A tyrosine, the first of two adjacent in a loop of anthranilate synthase from Thermoplasmatales, is the most distinctive residue of the site considered here, where a 64-residue minibinder is modelled against the enzyme.

Target sequence: MFRTKVLLINNHDSFVYNIYQILLGIGADVDVKLNDDEDIQNVEKYERIIISPGPGNPVNRKDSGNLYSMMDSITPGAKVLGICFGHQFLAHYLGSEIILSRQLMHGQVDRVKHQKSPLYENVPDTFNVIRYHSLAIKPNENIIIDCVSEKDETVMGFHTKDESIFGVQFHPESYYSQFGETIFRNFMSGAL

Starting binder: MTEFKQSVIQELIDLEARFLKFIYDLVKAHRKAGGLDPEFMREVVSLYKQFYKFLDEIHNRFVN

Structure prediction before any mutation:
């Protein structure tokens, strides 16, 4: 029985247990911890770390909890995926600015266009996703933009040059986001 | 019928958000009562599977 050890960090998020359910369905061995758990820095046993959606602004340490110290503790070889709030947090950790979204999104379907990235293997060049966000990122030189909204050109995804950190602004765990399970499988795969 | 189908889709998106909030609050209450019990979490996963079967049925009936 093959099981990838995953840390799923809960940013006090309504979507976290949908993510949990999908990861269990993929066959992952999942630990769920809150972003303010005292032992979140104990990350050495996790090959994959997923940072959930969540309320608030990742620049506020009250909203992000212990995520910054957790990122400082990540060992070489681990891969990290941030979803919505987690995407914004990772971008900010890497030096990008957090800005107001051009449009306030309260559960709208949007079409996105991606570039080739390990995360989007076997995903069509354009696909539909669910957006729930009032904040967005303004990228800097430390991230490679790999997904954008066709509607308003909002940055919808990125990765780092070493392919250790990925972000998606949309909710791949939602029923109306296409290819969500494929994206999670790609992140979990050994070839990533 | 296009406007009707889009209305059904929006209602299902809203329903998903409400369901996820409900489950989050339920798990939060259970955690306060004694931590994350594995049997409880298996029941939560079962409820997700049932909910998504229900969503899929409505989508297929009124959208597809």
């Amino acid at each position: 029985m093959f099981r990838t050890k995953v840390l799923l960090i809960n940013n006090h998020d309504s979507f976290v247990y949908n993510i949990y359910q999908i990861l269990l369905g993929i066959g992952a061995d999942v630990d769920v911890k809150l972003n303010d758990d005292e032992d979140i820095q104990n990350v050495e046993k996790y090959e994959r770390i997923i940072i959930s959606p969540g309320p608030g602004n990742p620049v506020n340490r009250k909203d992000s909890g212990n995520l910054y110290s957790m990122m400082d503790s990540i060992t070489p070889g681990a891969k990290v995926l941030g979803i919505c709030f987690g995407h914004q947090f990772l971008a900010h950790y890497l030096g990008s600015e957090i800005i107001l979204s051009r449009q306030l999104m309260h559960g709208q379907v949007d079409r996105v266009k991606h570039q080739k990235s390990p995360l989007y293997e076997n995903v069509p060049d354009t696909f539909n996703v669910i957006r729930y966000h009032s904040l967005a990122i303004k990228p800097n030189e430390n991230i490679i933009i790999d997904c954008v909204s066709e509607k308003d050109e909002t940055v919808m995804g990125f990765h780092t040059k070493d392919e250790s950190i990925f972000g998606v602004q949309f909710h791949p765990e939602s029923y109306y986001s296409q290819f969500g399970e494929t994206i999670f499988r790609n992140f979990m795969s050994g070839a990533l | 019928m296009t406007e009707f189908k889009q209305s059904v889709i929006q209602e299902l998106i809203d329903l998903e958000a409400r369901f996820l909030k409900f489950i989050y609050d339920l798990v939060k209450a259970h955690r306060k009562a004694g931590g994350l019990d594995p049997e409880f979490m298996r029941e939560v996963v079962s409820l997700y599977k049932q909910f998504y079967k229900f969503l899929d049925e409505i989508h297929n009936r009124f959208v597809n």

All structures and effects described below are predictions from a structural model, and none has been verified by experiment.

That tyrosine is target Y175, flanked by S174 and Y176. The binder's two helices also cover the target loop H12–S14, the helix that begins at F15, and the strand residues G107 and I130. Each mutant is made from, and compared with, the template: the best design so far, initially the starting binder. Mutations always refer to the binder.

The first mutant combines E16N and H59Y. E16, in the binder's first helix, hydrogen-bonds to target S174 and the backbone of Y175; H59, in the second, rests against both loop tyrosines and hydrogen-bonds to Y176. Carrying these mutations, the binder forms a weaker predicted interaction than the template. It cannot be placed reliably, so new contacts are unknown, and neither mutation can be singled out.

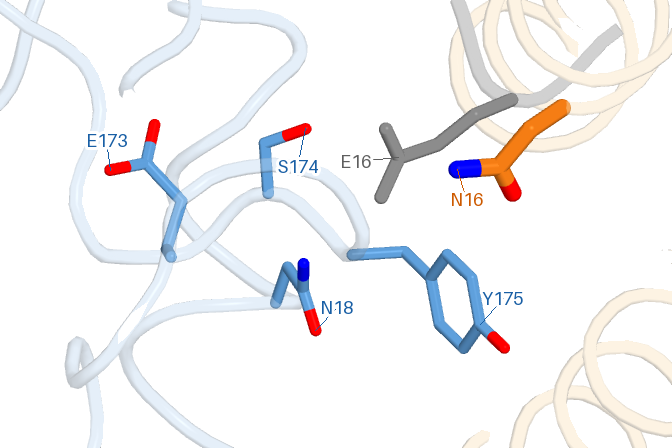
E16N laid onto the template's pose, with the old side chain gray, the new one orange, and target N18, E173, S174 and Y175 blue. Throughout, dashed lines are the polar contacts of just the one model drawn; some don't hold up in repeat predictions, and the text doesn't count them.

L55W and D56F alter two neighbours of target Y175, which the leucine touches and the aspartate hydrogen-bonds to. This mutant is predicted to bind more loosely than the template, and its position is uncertain. Phenylalanine cannot keep the hydrogen bond, and two large rings may crowd the tyrosine.

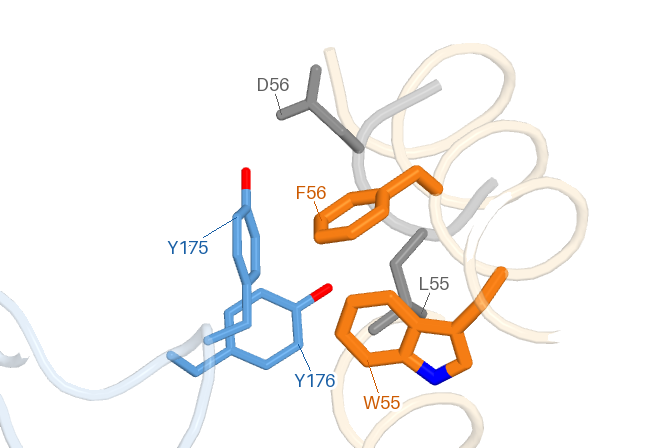
L55W and D56F beside target Y175 and Y176.

E16I changes only the glutamate that bonds to target S174 and the Y175 backbone. Predicted affinity after this mutation is reduced, and no dependable arrangement emerges. A branched hydrocarbon presumably leaves the loop's polar groups without a partner.

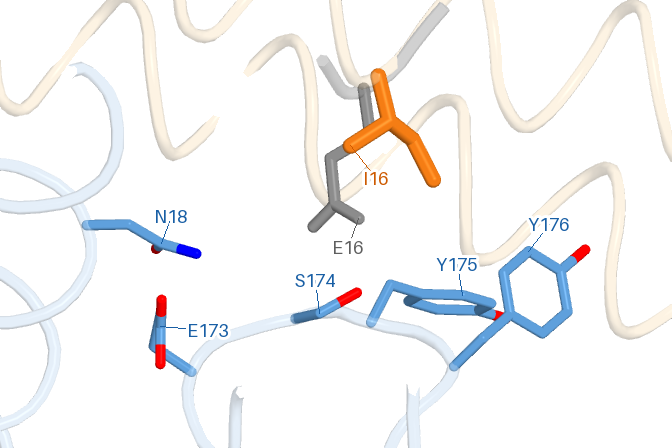
E16I laid onto the template's pose, near target N18 and E173 to Y176.

H59V replaces the histidine that contacts target Y175 and hydrogen-bonds to Y176. If this mutation is made, modelled binding goes down. The new contacts are unresolved, but valine is shorter and its side chain forms no hydrogen bonds, either of which could matter.

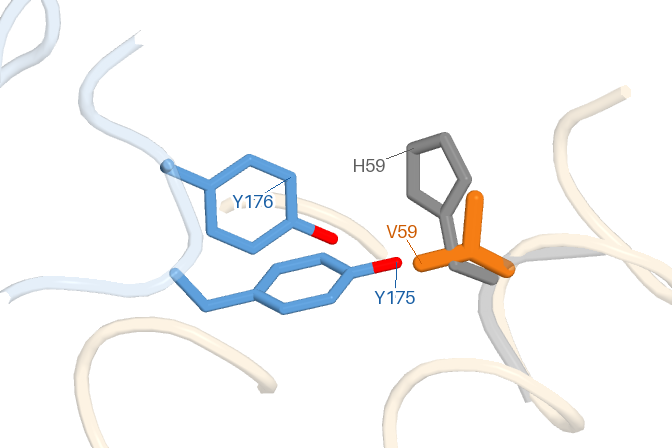
H59V laid onto the template's pose, with target Y175 and Y176.

E16A and Y24E change both the loop-binding glutamate and a first-helix tyrosine that lies across target H12, D13, S14 and V16. Introducing them decreases predicted affinity and leaves the complex poorly defined. Alanine gives up the glutamate's hydrogen bonds, while the new carboxylate may be repelled by target D13; these effects cannot be separated.

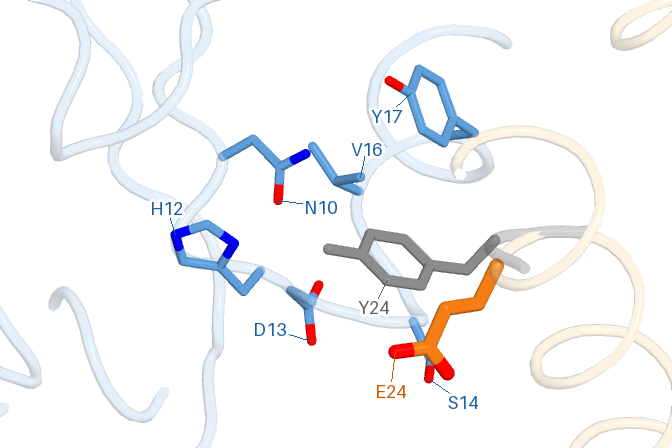
Y24E laid onto the template's pose, among target N10, H12, D13, S14, V16 and Y17.

E16S puts a small hydroxyl side chain where glutamate reaches target S174 and Y175. Bearing this substitution, the binder is expected to bind less strongly, and it has no settled placement. Polarity alone seems insufficient, suggesting that the glutamate's length or charge is needed.

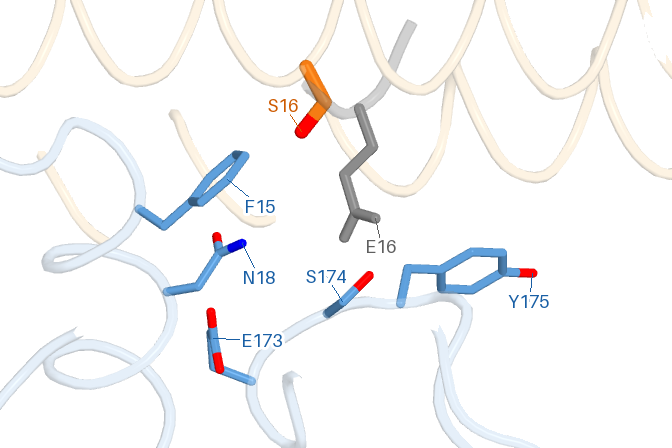
E16S with target F15, N18, E173, S174 and Y175.

E16V and Y24R again replace the residues facing target S174 and Y175 on one side, and H12 to S14 and V16 on the other. With both, the computed interaction is weaker than the template's, and its geometry is unclear. Losing the glutamate could account for this alone, so little can be concluded about arginine.

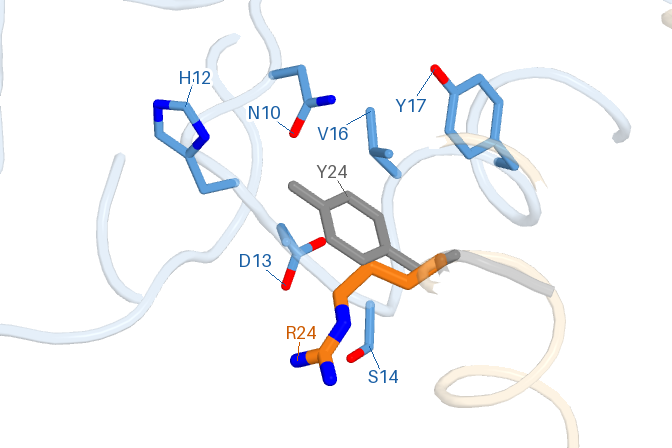
Y24R laid onto the template's pose, among target N10, H12, D13, S14, V16 and Y17.

D56M exchanges only the aspartate that hydrogen-bonds to target Y175. The mutant is modelled as a looser binder than the template, without a trustworthy orientation. Methionine, like the phenylalanine tried earlier, is probably a poor substitute for a carboxylate beside the tyrosine hydroxyl.

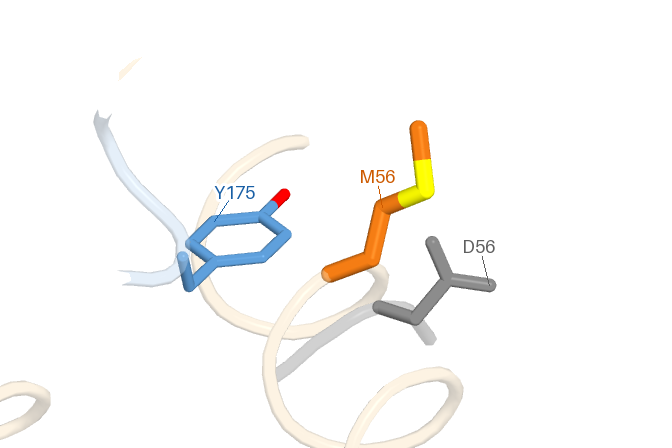
D56M next to target Y175.

I13Y and L36M alter a first-helix isoleucine nestled against target G107, I130 and Y176, and a loop leucine with no lasting target contact. Computed affinity after the pair is reduced, and the binder's position is indeterminate. Tyrosine may be too large for the isoleucine's niche, although an effect of L36M is not excluded.

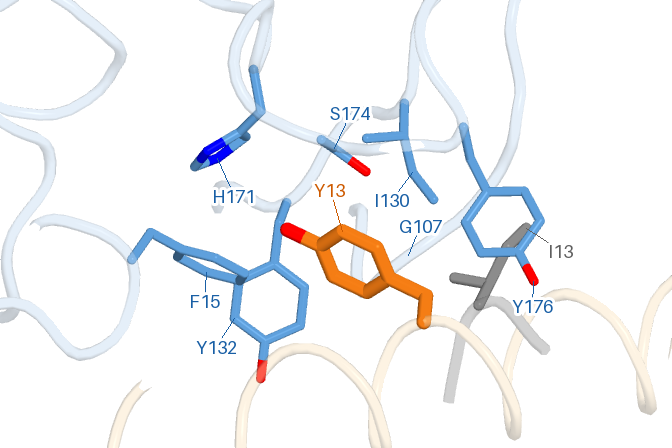
I13Y amid target residues including G107, I130, Y132 and Y176.

R31E and L55M replace a first-helix arginine that grazes target Y17 and L34, and the leucine against target Y175. When both are made, predicted binding goes up by a large margin, and this mutant becomes the template. E31 makes no persistent contact, while M55 stays on Y175. Binder V45 now meets target Q21 and binder D56 adds packing against Y175, although E16 loses its bond to S174. Flexible methionine may fit the ring better, or the charge reversal may help indirectly; the contacts do not readily explain so large a gain.

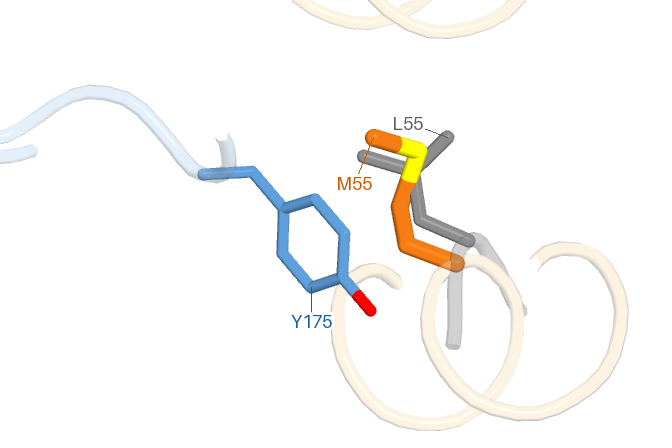
L55M next to target Y175.

Y24L and D56F are made on this new template, where Y24 hydrogen-bonds to target N10 and covers H12, D13, S14, V16 and Y17, and D56 bonds to Y175. Introducing them greatly decreases predicted affinity. L24 reaches only D13 and S14, and F56 hardly meets Y175. Binder M41 also loses target Y20, and H59 loses Y175. Reduced coverage and missing hydrogen bonds probably both contribute.

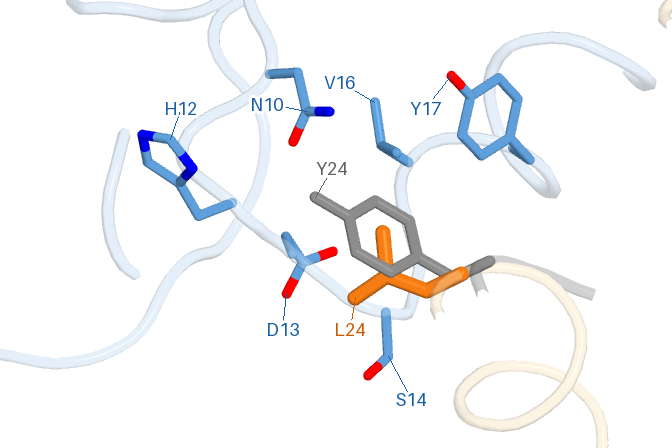
Y24L with target N10, H12, D13, S14, V16 and Y17.

I9T changes a first-helix isoleucine that leans on target Y176. Bearing this substitution, the binder is predicted to bind with about the same strength, and the template is kept. Threonine still touches Y176, suggesting that a smaller branched side chain suffices.

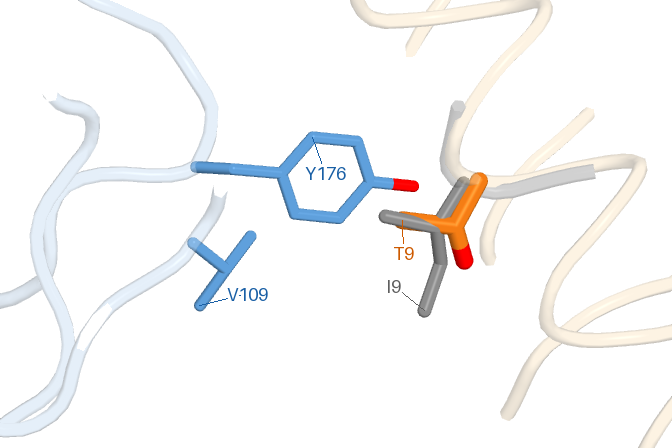
I9T with target V109 and Y176.

Y48I replaces a second-helix tyrosine that contacts target Y17, N18 and Q21 and hydrogen-bonds to the N18 backbone. Carrying Y48I, the binder forms a stronger predicted interaction than the template, and the mutation is carried forward. Isoleucine touches the same residues without the hydrogen bond. Binder A17 gains contact with target F15, and V45 with target Y20; E16 regains its bond to S174 but loses packing against Y175. The tyrosine's hydroxyl appears dispensable, and its removal may let the helices settle more favorably.

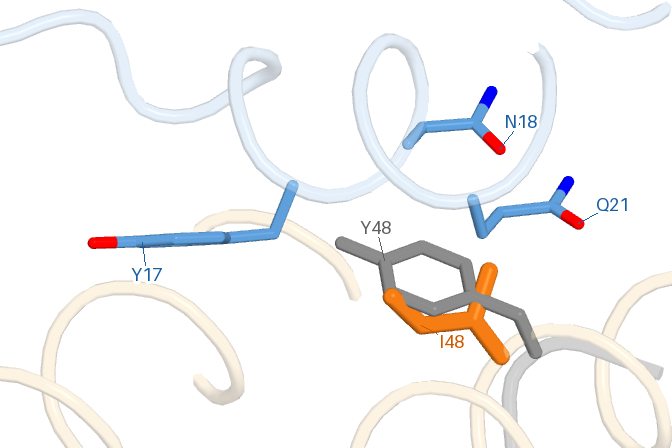
Y48I against target Y17, N18 and Q21.

I9V and I48F alter the isoleucines that touch, respectively, target Y176 and target Y17, N18 and Q21. In predicted binding the mutant is on par with the template, which stays. Both new residues keep those partners. The contacts gained with Y48I disappear, while binder Q10 bonds to the target G107 backbone and E16 again rests on Y175. These changes may offset one another, and a ring evidently can fit at position 48.

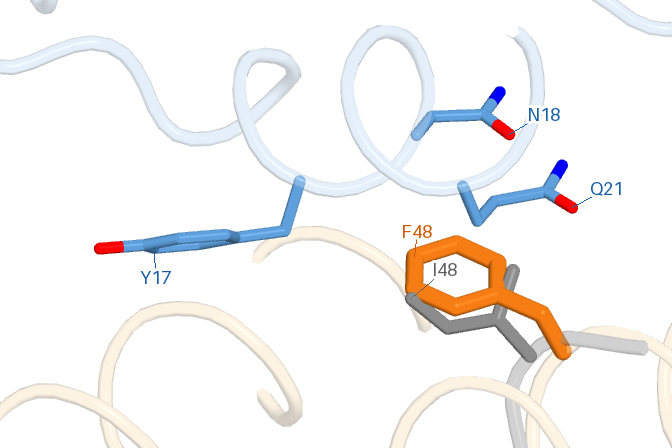
I48F against target Y17, N18 and Q21.

I9V and L20N change the isoleucine on target Y176 and a first-helix leucine touching target F15 and N18. Expected affinity after these mutations is essentially unchanged, and neither is retained. V9 keeps Y176, whereas N20 keeps only F15. Binder E16 gains contact with F15 and Y175 as A17 loses F15, so small adjustments may compensate for the leucine.

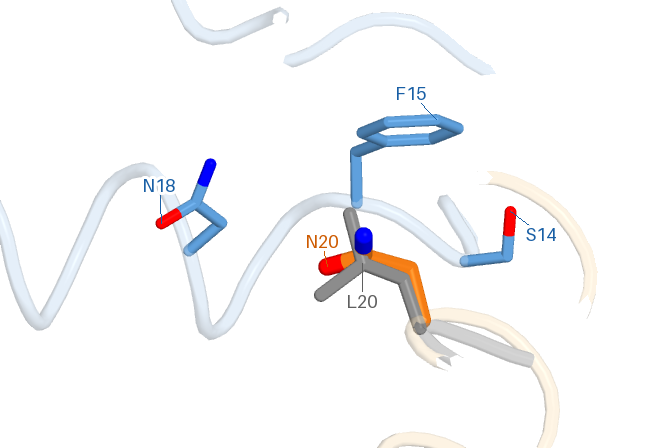
L20N with target S14, F15 and N18.

The best design overall carries R31E, L55M and Y48I. It is predicted to bind far better than the starting binder, and its interface is modelled with confidence.

Final binder: MTEFKQSVIQELIDLEARFLKFIYDLVKAHEKAGGLDPEFMREVVSLIKQFYKFMDEIHNRFVN

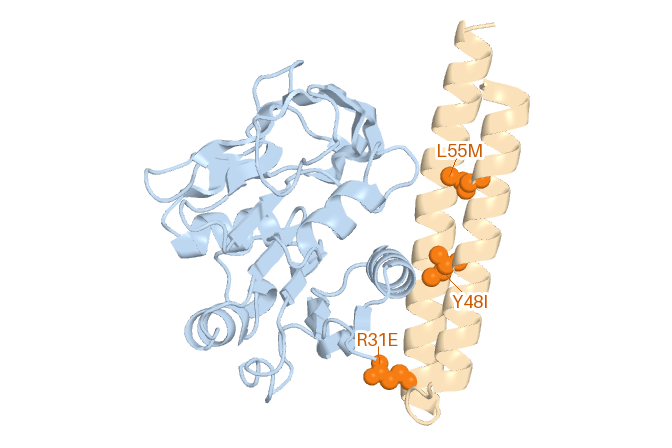
The final complex, with the target pale blue, the binder pale orange, and the side chains changed by R31E, L55M and Y48I as orange spheres.

The predictions favor a binder that gives the target's S174–Y176 loop specific polar partners: glutamate at 16, aspartate at 56 and histidine at 59. Around these, they favor isoleucine at 13 against target G107, I130 and Y176, tyrosine at 24 across the H12–S14 loop, and methionine at 55 together with glutamate at 31, though all of this rests on paired mutations. Binder Y52 bridges target N18 and Y175 but is never varied. Against target Y17, N18 and Q21, position 48 does best with a nonpolar side chain, isoleucine or apparently phenylalanine. Position 9 tolerates smaller branched residues, and position 20 seems to accept asparagine. The changes to avoid are short or nonpolar side chains at 16, hydrophobic replacements at 56, valine at 59 and, less certainly, added bulk at 13 or loss of the ring at 24.